A tyrosine stands at the end of one helix in the RteC protein from Planctomycetota, just before a short loop of glycine and phenylalanine. This protein, possibly represented here by a single domain, was the target for a nanobody.

Target sequence: MTEKIHPIVELLQQDQRFHIEAYQFVREALSYAQEILKMPTAGEEGEHHLTGQQLCEAIRQYCVEQYGFMAKTVLNSWGVHSTSDFGEIVYNLIRIKHMKKSDSDRREDFNDVYDFAGAFEPIFELAGKDED

Starting nanobody: QVQLQESGGGLVQAGGSLRLSCVASGRTLGLYPRVWFRQAPGKERKFVAAIARRITLYAESVKGRFTISRDNAKNTVHLQMNSLKPEDTAVYYCHSYSAVRQKHYWGKGTQVTVSS

Here is the predicted structure of the unmutated complex.
Amino acid sequence: MTEKIHPIVELLQQDQRFHIEAYQFVREALSYAQEILKMPTAGEEGEHHLTGQQLCEAIRQYCVEQYGFMAKTVLNSWGVHSTSDFGEIVYNLIRIKHMKKSDSDRREDFNDVYDFAGAFEPIFELAGKDED
Amino acid sequence: QVQLQESGGGLVQAGGSLRLSCVASGRTLGLYPRVWFRQAPGKERKFVAAIARRITLYAESVKGRFTISRDNAKNTVHLQMNSLKPEDTAVYYCHSYSAVRQKHYWGKGTQVTVSS
């Protein structure tokens, strides 16, 4: 007998580290990287795979774009405290086939790409002072 | 080019309510955080409230009295101001930041005056 359980629901029952919004956000950031930032893909022509480091950078920019000075607070509220946590989310999404993996992708590519305090906080202490 | 335009300011008696609006126009892709600041005469500009997606943040002085909300279809953010006090008298400014453009956007402000 087959039960109709969505893969993301089953994932969240088995791994409770991250809020569902974090999974959605990482998928959005991948689209942002490809469609808005137009990041160069790894490998030959026709491949559309970002490295873990590229995806981490896209997440950083997208998070600042979407949340501004609240970015770190929002990520923390989802259980996300490091770029390694982005890696865990990505590999969970790969496991349920909501993202694709290339043969060159490694979970360790997400380790220590940047520190959240450095990446999210200094940009916005001057928001009321800047005129561009 | 992107423009932010505030409206809804005016004169109101203490205890009254006003609803401010901030409309974004132009190439607004990437202008998701919206922040209200206010500036009283002779004072520094101070944070009031912020919204990004479904997350809101409030200055302690307005918590429980002000509510920020967003209408994505109209590209508009509202600030509902209830139980207004003379201390709330200020010019209210709408602000956003675009990470893609690395640029801050400010409206021209709307005056709120609360009489005692």

All structures and binding effects were computed, and would need confirming by experiment. Residues are numbered sequentially along each chain, not by an antibody scheme. Each round made substitutions in the template, the best nanobody so far. The first template had no reliably predicted position on the target.

## Round 1: P33I

Where P33I was made, predicted affinity slipped. The substitution exchanged a rigid CDR1 proline for a branched hydrophobic residue. Neither version docked convincingly, so contacts could not explain the decline, and the template stayed.

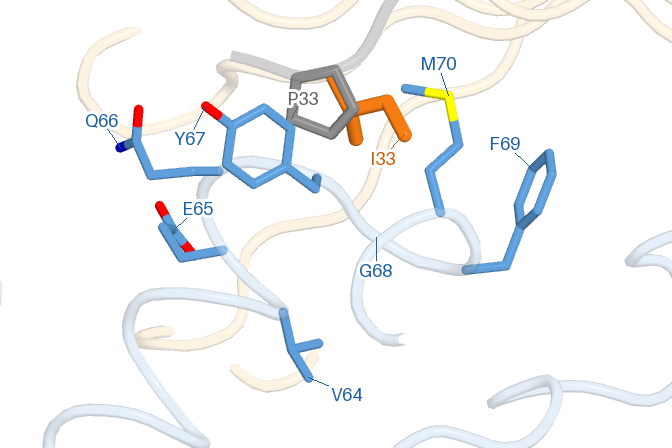
P33I beside target residues Val64 to Met70, with the old side chain gray, the new one orange and the target's residues blue. Only one of the repeated predictions is pictured each time, with dashes for its possible hydrogen bonds; the description keeps to bonds found in a majority of the models.

## Round 2: R53N and Y97L

With R53N and Y97L, the binder ranked below the template in predicted binding. CDR2 lost a positive charge and CDR3 an aromatic ring. The pose remained uncertain, offering no explanation, and both substitutions were dropped.

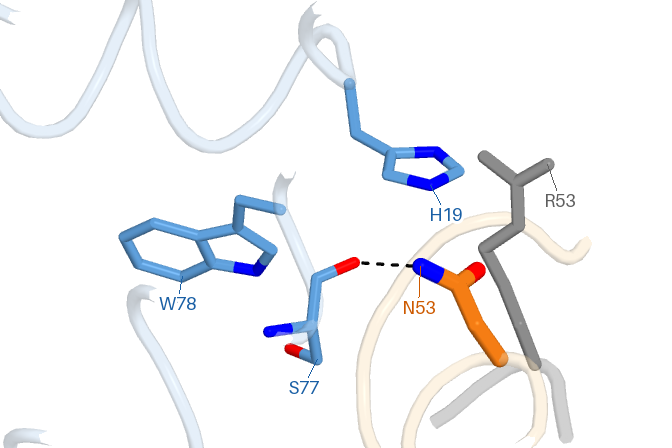
R53N near target His19, Ser77 and Trp78, with the old binder laid onto the new pose.

## Round 3: A52M

Adding A52M was expected to weaken binding. A long, flexible side chain replaced a methyl group in CDR2, but with no dependable interface before or after, the cause was unclear. The binder kept Ala52.

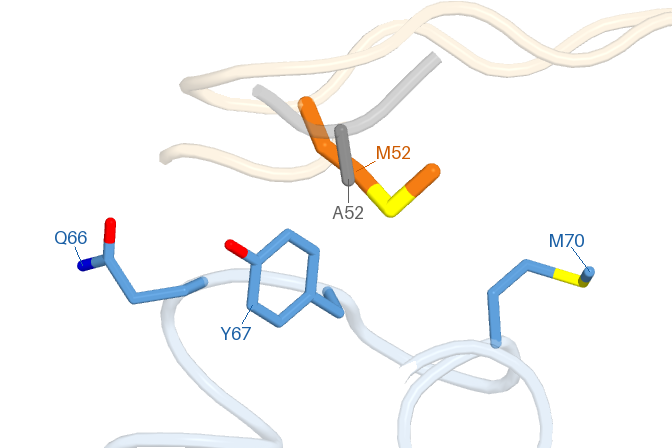
A52M with target Gln66, Tyr67 and Met70.

## Round 4: L31P and S98D

When L31P and S98D were made, binding was predicted to be poorer. Proline restricted the CDR1 backbone and aspartate added negative charge to CDR3. Again no settled pose emerged to explain the result, and neither was retained.

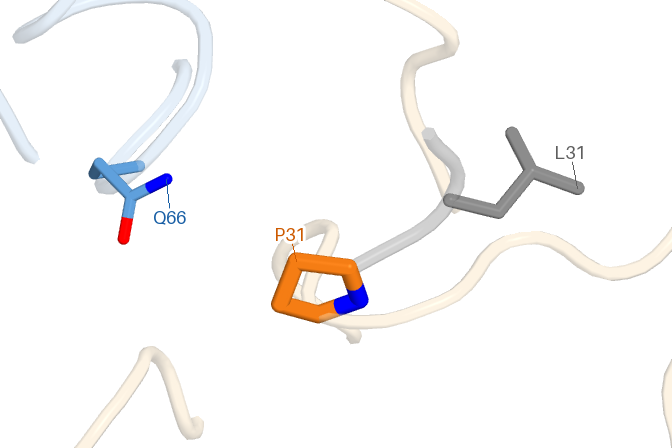
L31P near target Gln66, with the old binder laid onto the new pose.

## Round 5: V100L

As a result of V100L, predicted affinity was gained, and a well-defined complex appeared. In CDR3, Leu100 packed against the target's helical Ile36, while its backbone formed a hydrogen bond with target Glu65. Leucine reaches one carbon farther than valine and branches farther from the backbone, which plausibly let it touch the hydrophobic surface with that bond in place. This design became the template.

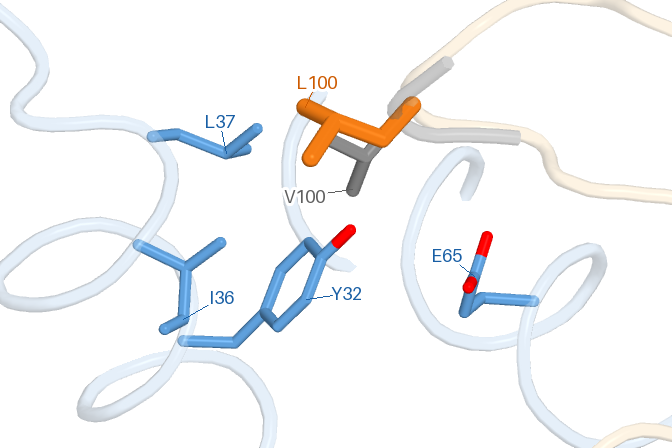
V100L with target Tyr32, Ile36, Leu37 and Glu65.

## Round 6: A52S and L100F

For predicted binding, A52S with L100F was severely detrimental. The binder's Ala52 had packed against target Tyr67, and Leu100 against target Ile36; afterward no pose could be trusted. A hydroxyl may have suited the tyrosine contact poorly, or a rigid phenyl ring may have fitted badly in leucine's place. The pair was discarded without separating these possibilities.

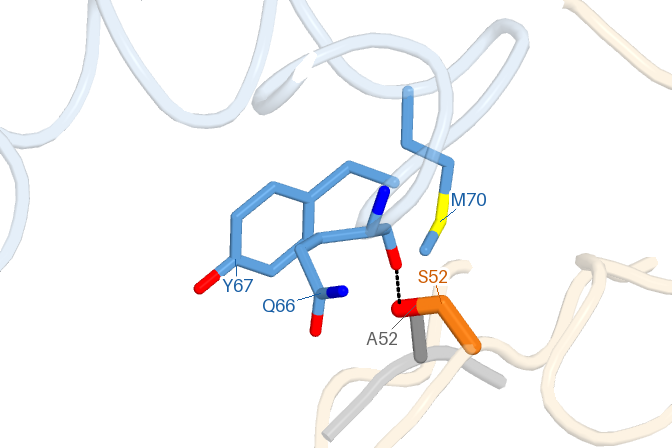
A52S with target Gln66, Tyr67 and Met70.

## Round 7: S98D

Where S98D was made alone, modelled affinity fell steeply. Ser98 of CDR3 had only grazed target Glu65, yet aspartate left the whole binder without a stable placement. Repulsion between neighboring carboxylates was a likely reason, suggesting that even a faint contact can restrict which charge a position accepts. Serine stayed.

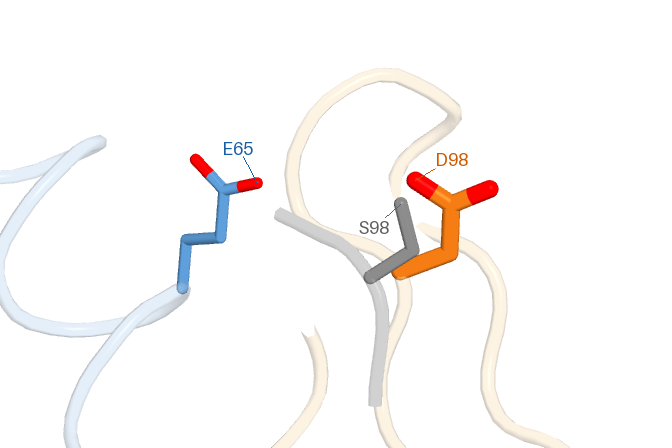
S98D beside target Glu65.

## Round 8: L31F and I51M

With L31F and I51M, the binder ranked beneath the template in expected affinity. Before and after, CDR1 position 31 merely brushed target Gln66, and CDR2 position 51 brushed target Met70. The pose shifted, however, and the binder's Tyr97 lost its packing on target Phe124. The new side chains thus gained nothing locally and may have cost an aromatic contact elsewhere. Neither was kept.

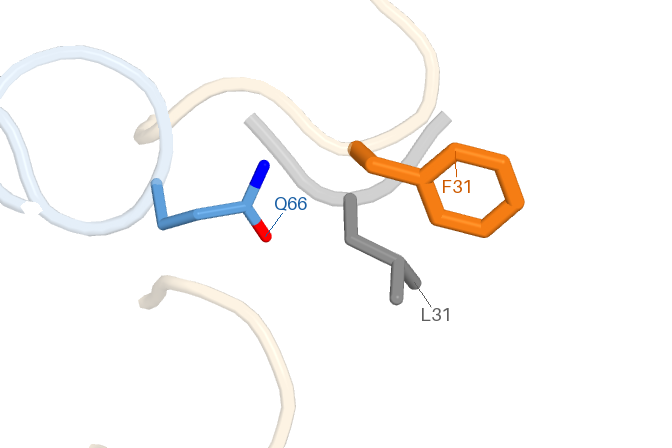
L31F beside target Gln66.

## Round 9: L100V and R101S

Adding L100V and R101S was predicted to make binding much weaker, and the template was unchanged. The binder's Arg101 had held no persistent target contact, whereas Leu100 had engaged target Ile36 and Glu65. Restoring valine brought back the uncertain docking of the starting design. Round 5 made the loss of leucine the likelier cause, although a contribution from R101S could not be excluded.

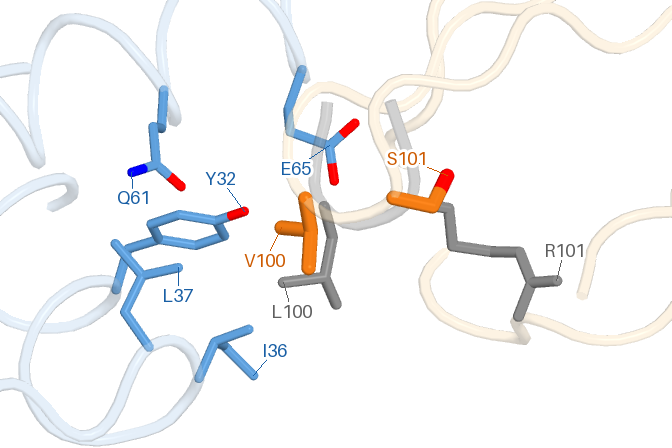
L100V and R101S with target Tyr32, Ile36, Leu37, Gln61 and Glu65.

## Round 10: P33D and I51T

When P33D and I51T were made, computed binding was far poorer. The binder's Pro33 had rested on target Tyr67 and Gly68, while Ile51 had scarcely reached target Met70. The variant had no credible pose and was set aside. A short carboxylate may have been buried without a partner, or threonine may have supported CDR2 less well than isoleucine.

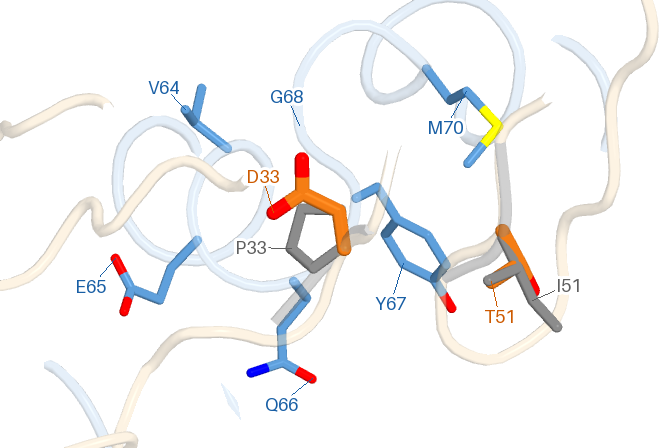
P33D and I51T with target Val64 to Gly68 and Met70, the variant laid onto the earlier design's pose.

## Round 11: Y97W and L100Q

As a result of Y97W and L100Q, much predicted affinity was lost, along with the defined pose. Tyr97 of CDR3 had lain against a hydrophobic patch formed by target Val64, Ile123 and Phe124. Tryptophan may have been too bulky there, while glutamine at position 100 offered a polar amide where leucine had met target Ile36. Either could have been responsible, and both were rejected.

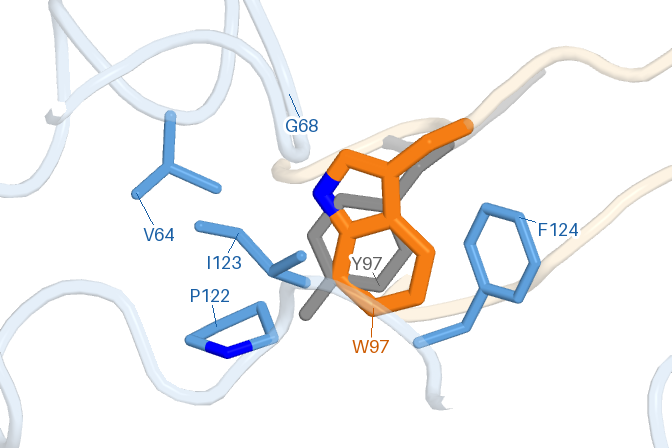
Y97W with target Val64, Gly68, Pro122, Ile123 and Phe124.

## Round 12: S98A and L100F

For modelled binding, S98A with L100F was strongly detrimental, and neither was adopted. CDR3 had touched target Glu65 lightly through Ser98 and held Ile36 and Glu65 through Leu100; now it could not be placed reliably. Phenylalanine had accompanied the same collapse in round 6, suggesting that shape mattered as well as hydrophobicity, though it was never tested alone.

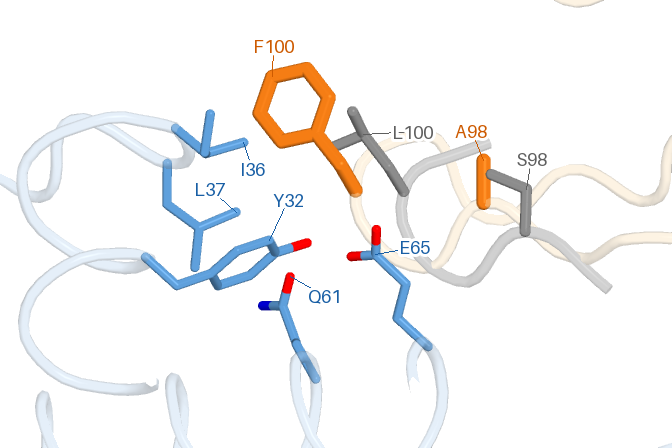
L100F and S98A with target Tyr32, Ile36, Leu37, Gln61 and Glu65.

## Round 13: S98D and H104E

Where S98D and H104E were made, expected affinity dropped sharply and the pose became indeterminate. His104 of CDR3 had packed on target Phe124 and hydrogen-bonded to the backbone of target Ile123, roles that a carboxylate would probably fill poorly. However, S98D, beside target Glu65, had produced such a loss by itself, so the cost of H104E remained unknown. The template stood.

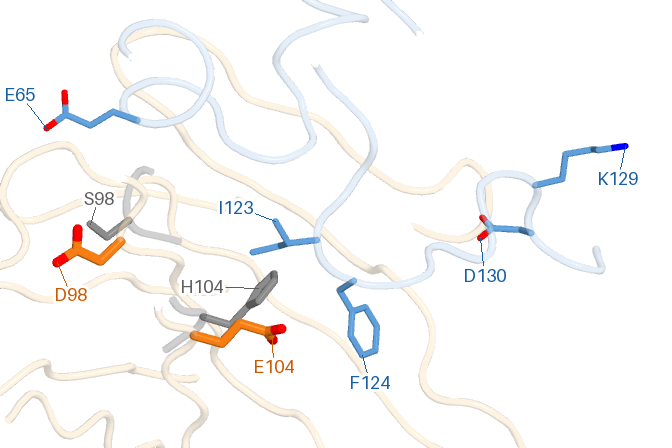
H104E and S98D with target Glu65, Ile123, Phe124, Lys129 and Asp130.

## Round 14: L57K and A99N

With L57K and A99N, the binder ranked above the template in predicted binding and replaced it. In CDR2, Leu57 had packed on target Phe69 and Met70; lysine only skimmed these and target Asp130, whose negative charge may have attracted it. In CDR3, Asn99 preserved alanine's packing on target Val64 and Glu65 and its backbone hydrogen bond to Glu65.

New packing appeared elsewhere, between the binder's framework Phe37 and target Ala127, and between Leu100 and target Glu65. The benefit may have come from closer overall seating, and neither substitution could be credited alone.

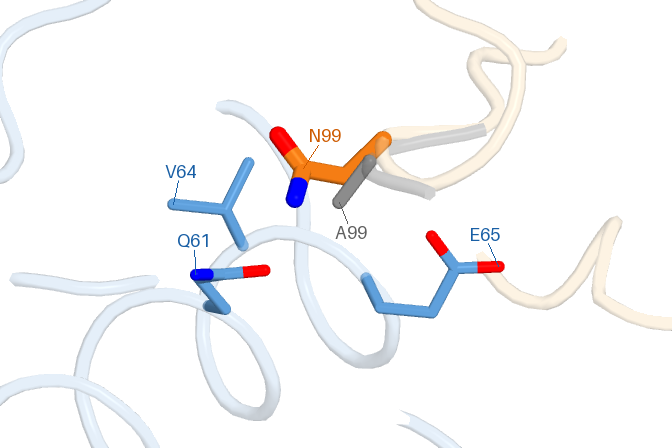
A99N with target Gln61, Val64 and Glu65.

## Round 15: R53V and Y97L

Adding R53V and Y97L was expected to weaken binding greatly. Arg53 of CDR2 had formed a salt bridge with target Glu28, and had both packed against and hydrogen-bonded to target Gln66 and Tyr67. Valine could supply neither the charge nor those side-chain hydrogen bonds. Leucine meanwhile removed the binder's Tyr97 ring from target Val64 and Phe124. No convincing pose survived, perhaps through both losses, and the pair was abandoned.

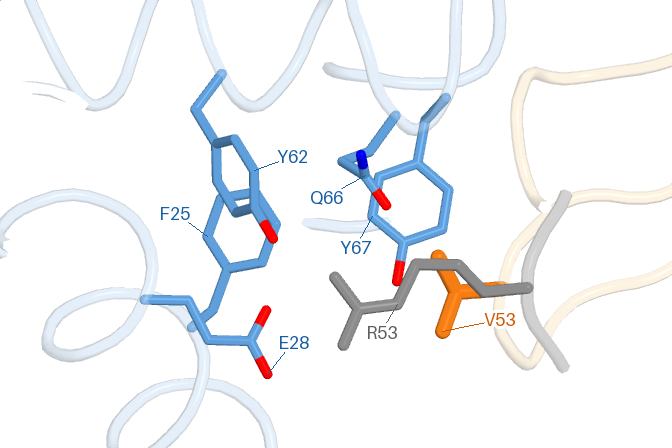
R53V with target Phe25, Glu28, Tyr62, Gln66 and Tyr67, the variant laid onto the earlier design's pose.

## Round 16: G30I and P33E

When G30I and P33E were made in CDR1, binding was predicted to be better, and both were kept. Ile30, like glycine, made only glancing contact with target Glu65. Glu33 retained proline's packing on target Tyr67 and Gly68 and added a hydrogen bond to the backbone of target Phe69. Glutamate's length may have permitted a bond beyond the reach of aspartate and unavailable to isoleucine, although P33E was not tested alone.

Elsewhere, the binder's Ala50 lost contact with target Phe69, while its Phe37 gained that contact. Framework Arg45 also formed hydrogen bonds to the backbone of target Leu126 and Ala127.

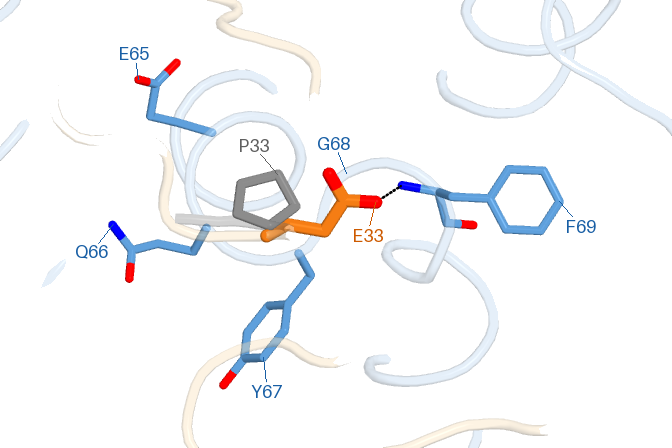
P33E with target Glu65, Gln66, Tyr67, Gly68 and Phe69.

## The resulting nanobody

The best design came from round 16 and carried G30I, P33E, L57K, A99N and V100L. It ranked far above the start in predicted binding, with a confidently modelled interface.

Final sequence: QVQLQESGGGLVQAGGSLRLSCVASGRTLILYERVWFRQAPGKERKFVAAIARRITKYAESVKGRFTISRDNAKNTVHLQMNSLKPEDTAVYYCHSYSNLRQKHYWGKGTQVTVSS

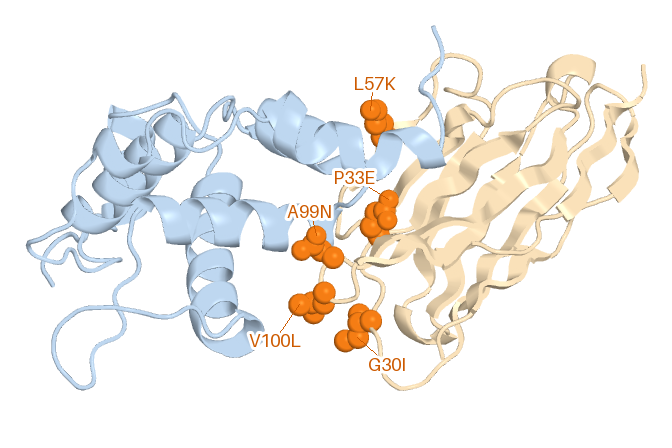
The whole final complex, with the target pale blue, the binder pale orange and side chains that differ from the start as orange spheres.

## What the target favored

The clearest predicted preference was for leucine at binder position 100, against target Ile36, with the backbone at positions 99 and 100 hydrogen-bonded to target Glu65. Nearby, the predictions favored the rings of the binder's Tyr97 and His104 against target Ile123 and Phe124, and a small, uncharged serine at position 98.

Around target Tyr67, the favored design placed glutamate at binder position 33, reaching the target loop's backbone, and small or aliphatic side chains at 52 and 55. Positive charges on binder Arg53 and Arg54 paired with target Glu28 and Glu21, while Lys57 ended up hydrogen-bonded to target Thr73. The framework contributed too: Phe37 and Phe47 packed on target Phe69, Arg45 bonded to the target's backbone, and Arg38 paired with target Glu131. Most of these preferences rested on modelled contacts or paired substitutions.

The predictions argued most directly against aspartate at binder position 98 and valine at 100, and also against methionine at 52 or isoleucine at 33 in the starting design. With less certainty, they disfavored an aromatic or polar residue at 100, leucine or tryptophan at 97, and loss of the arginine at 53.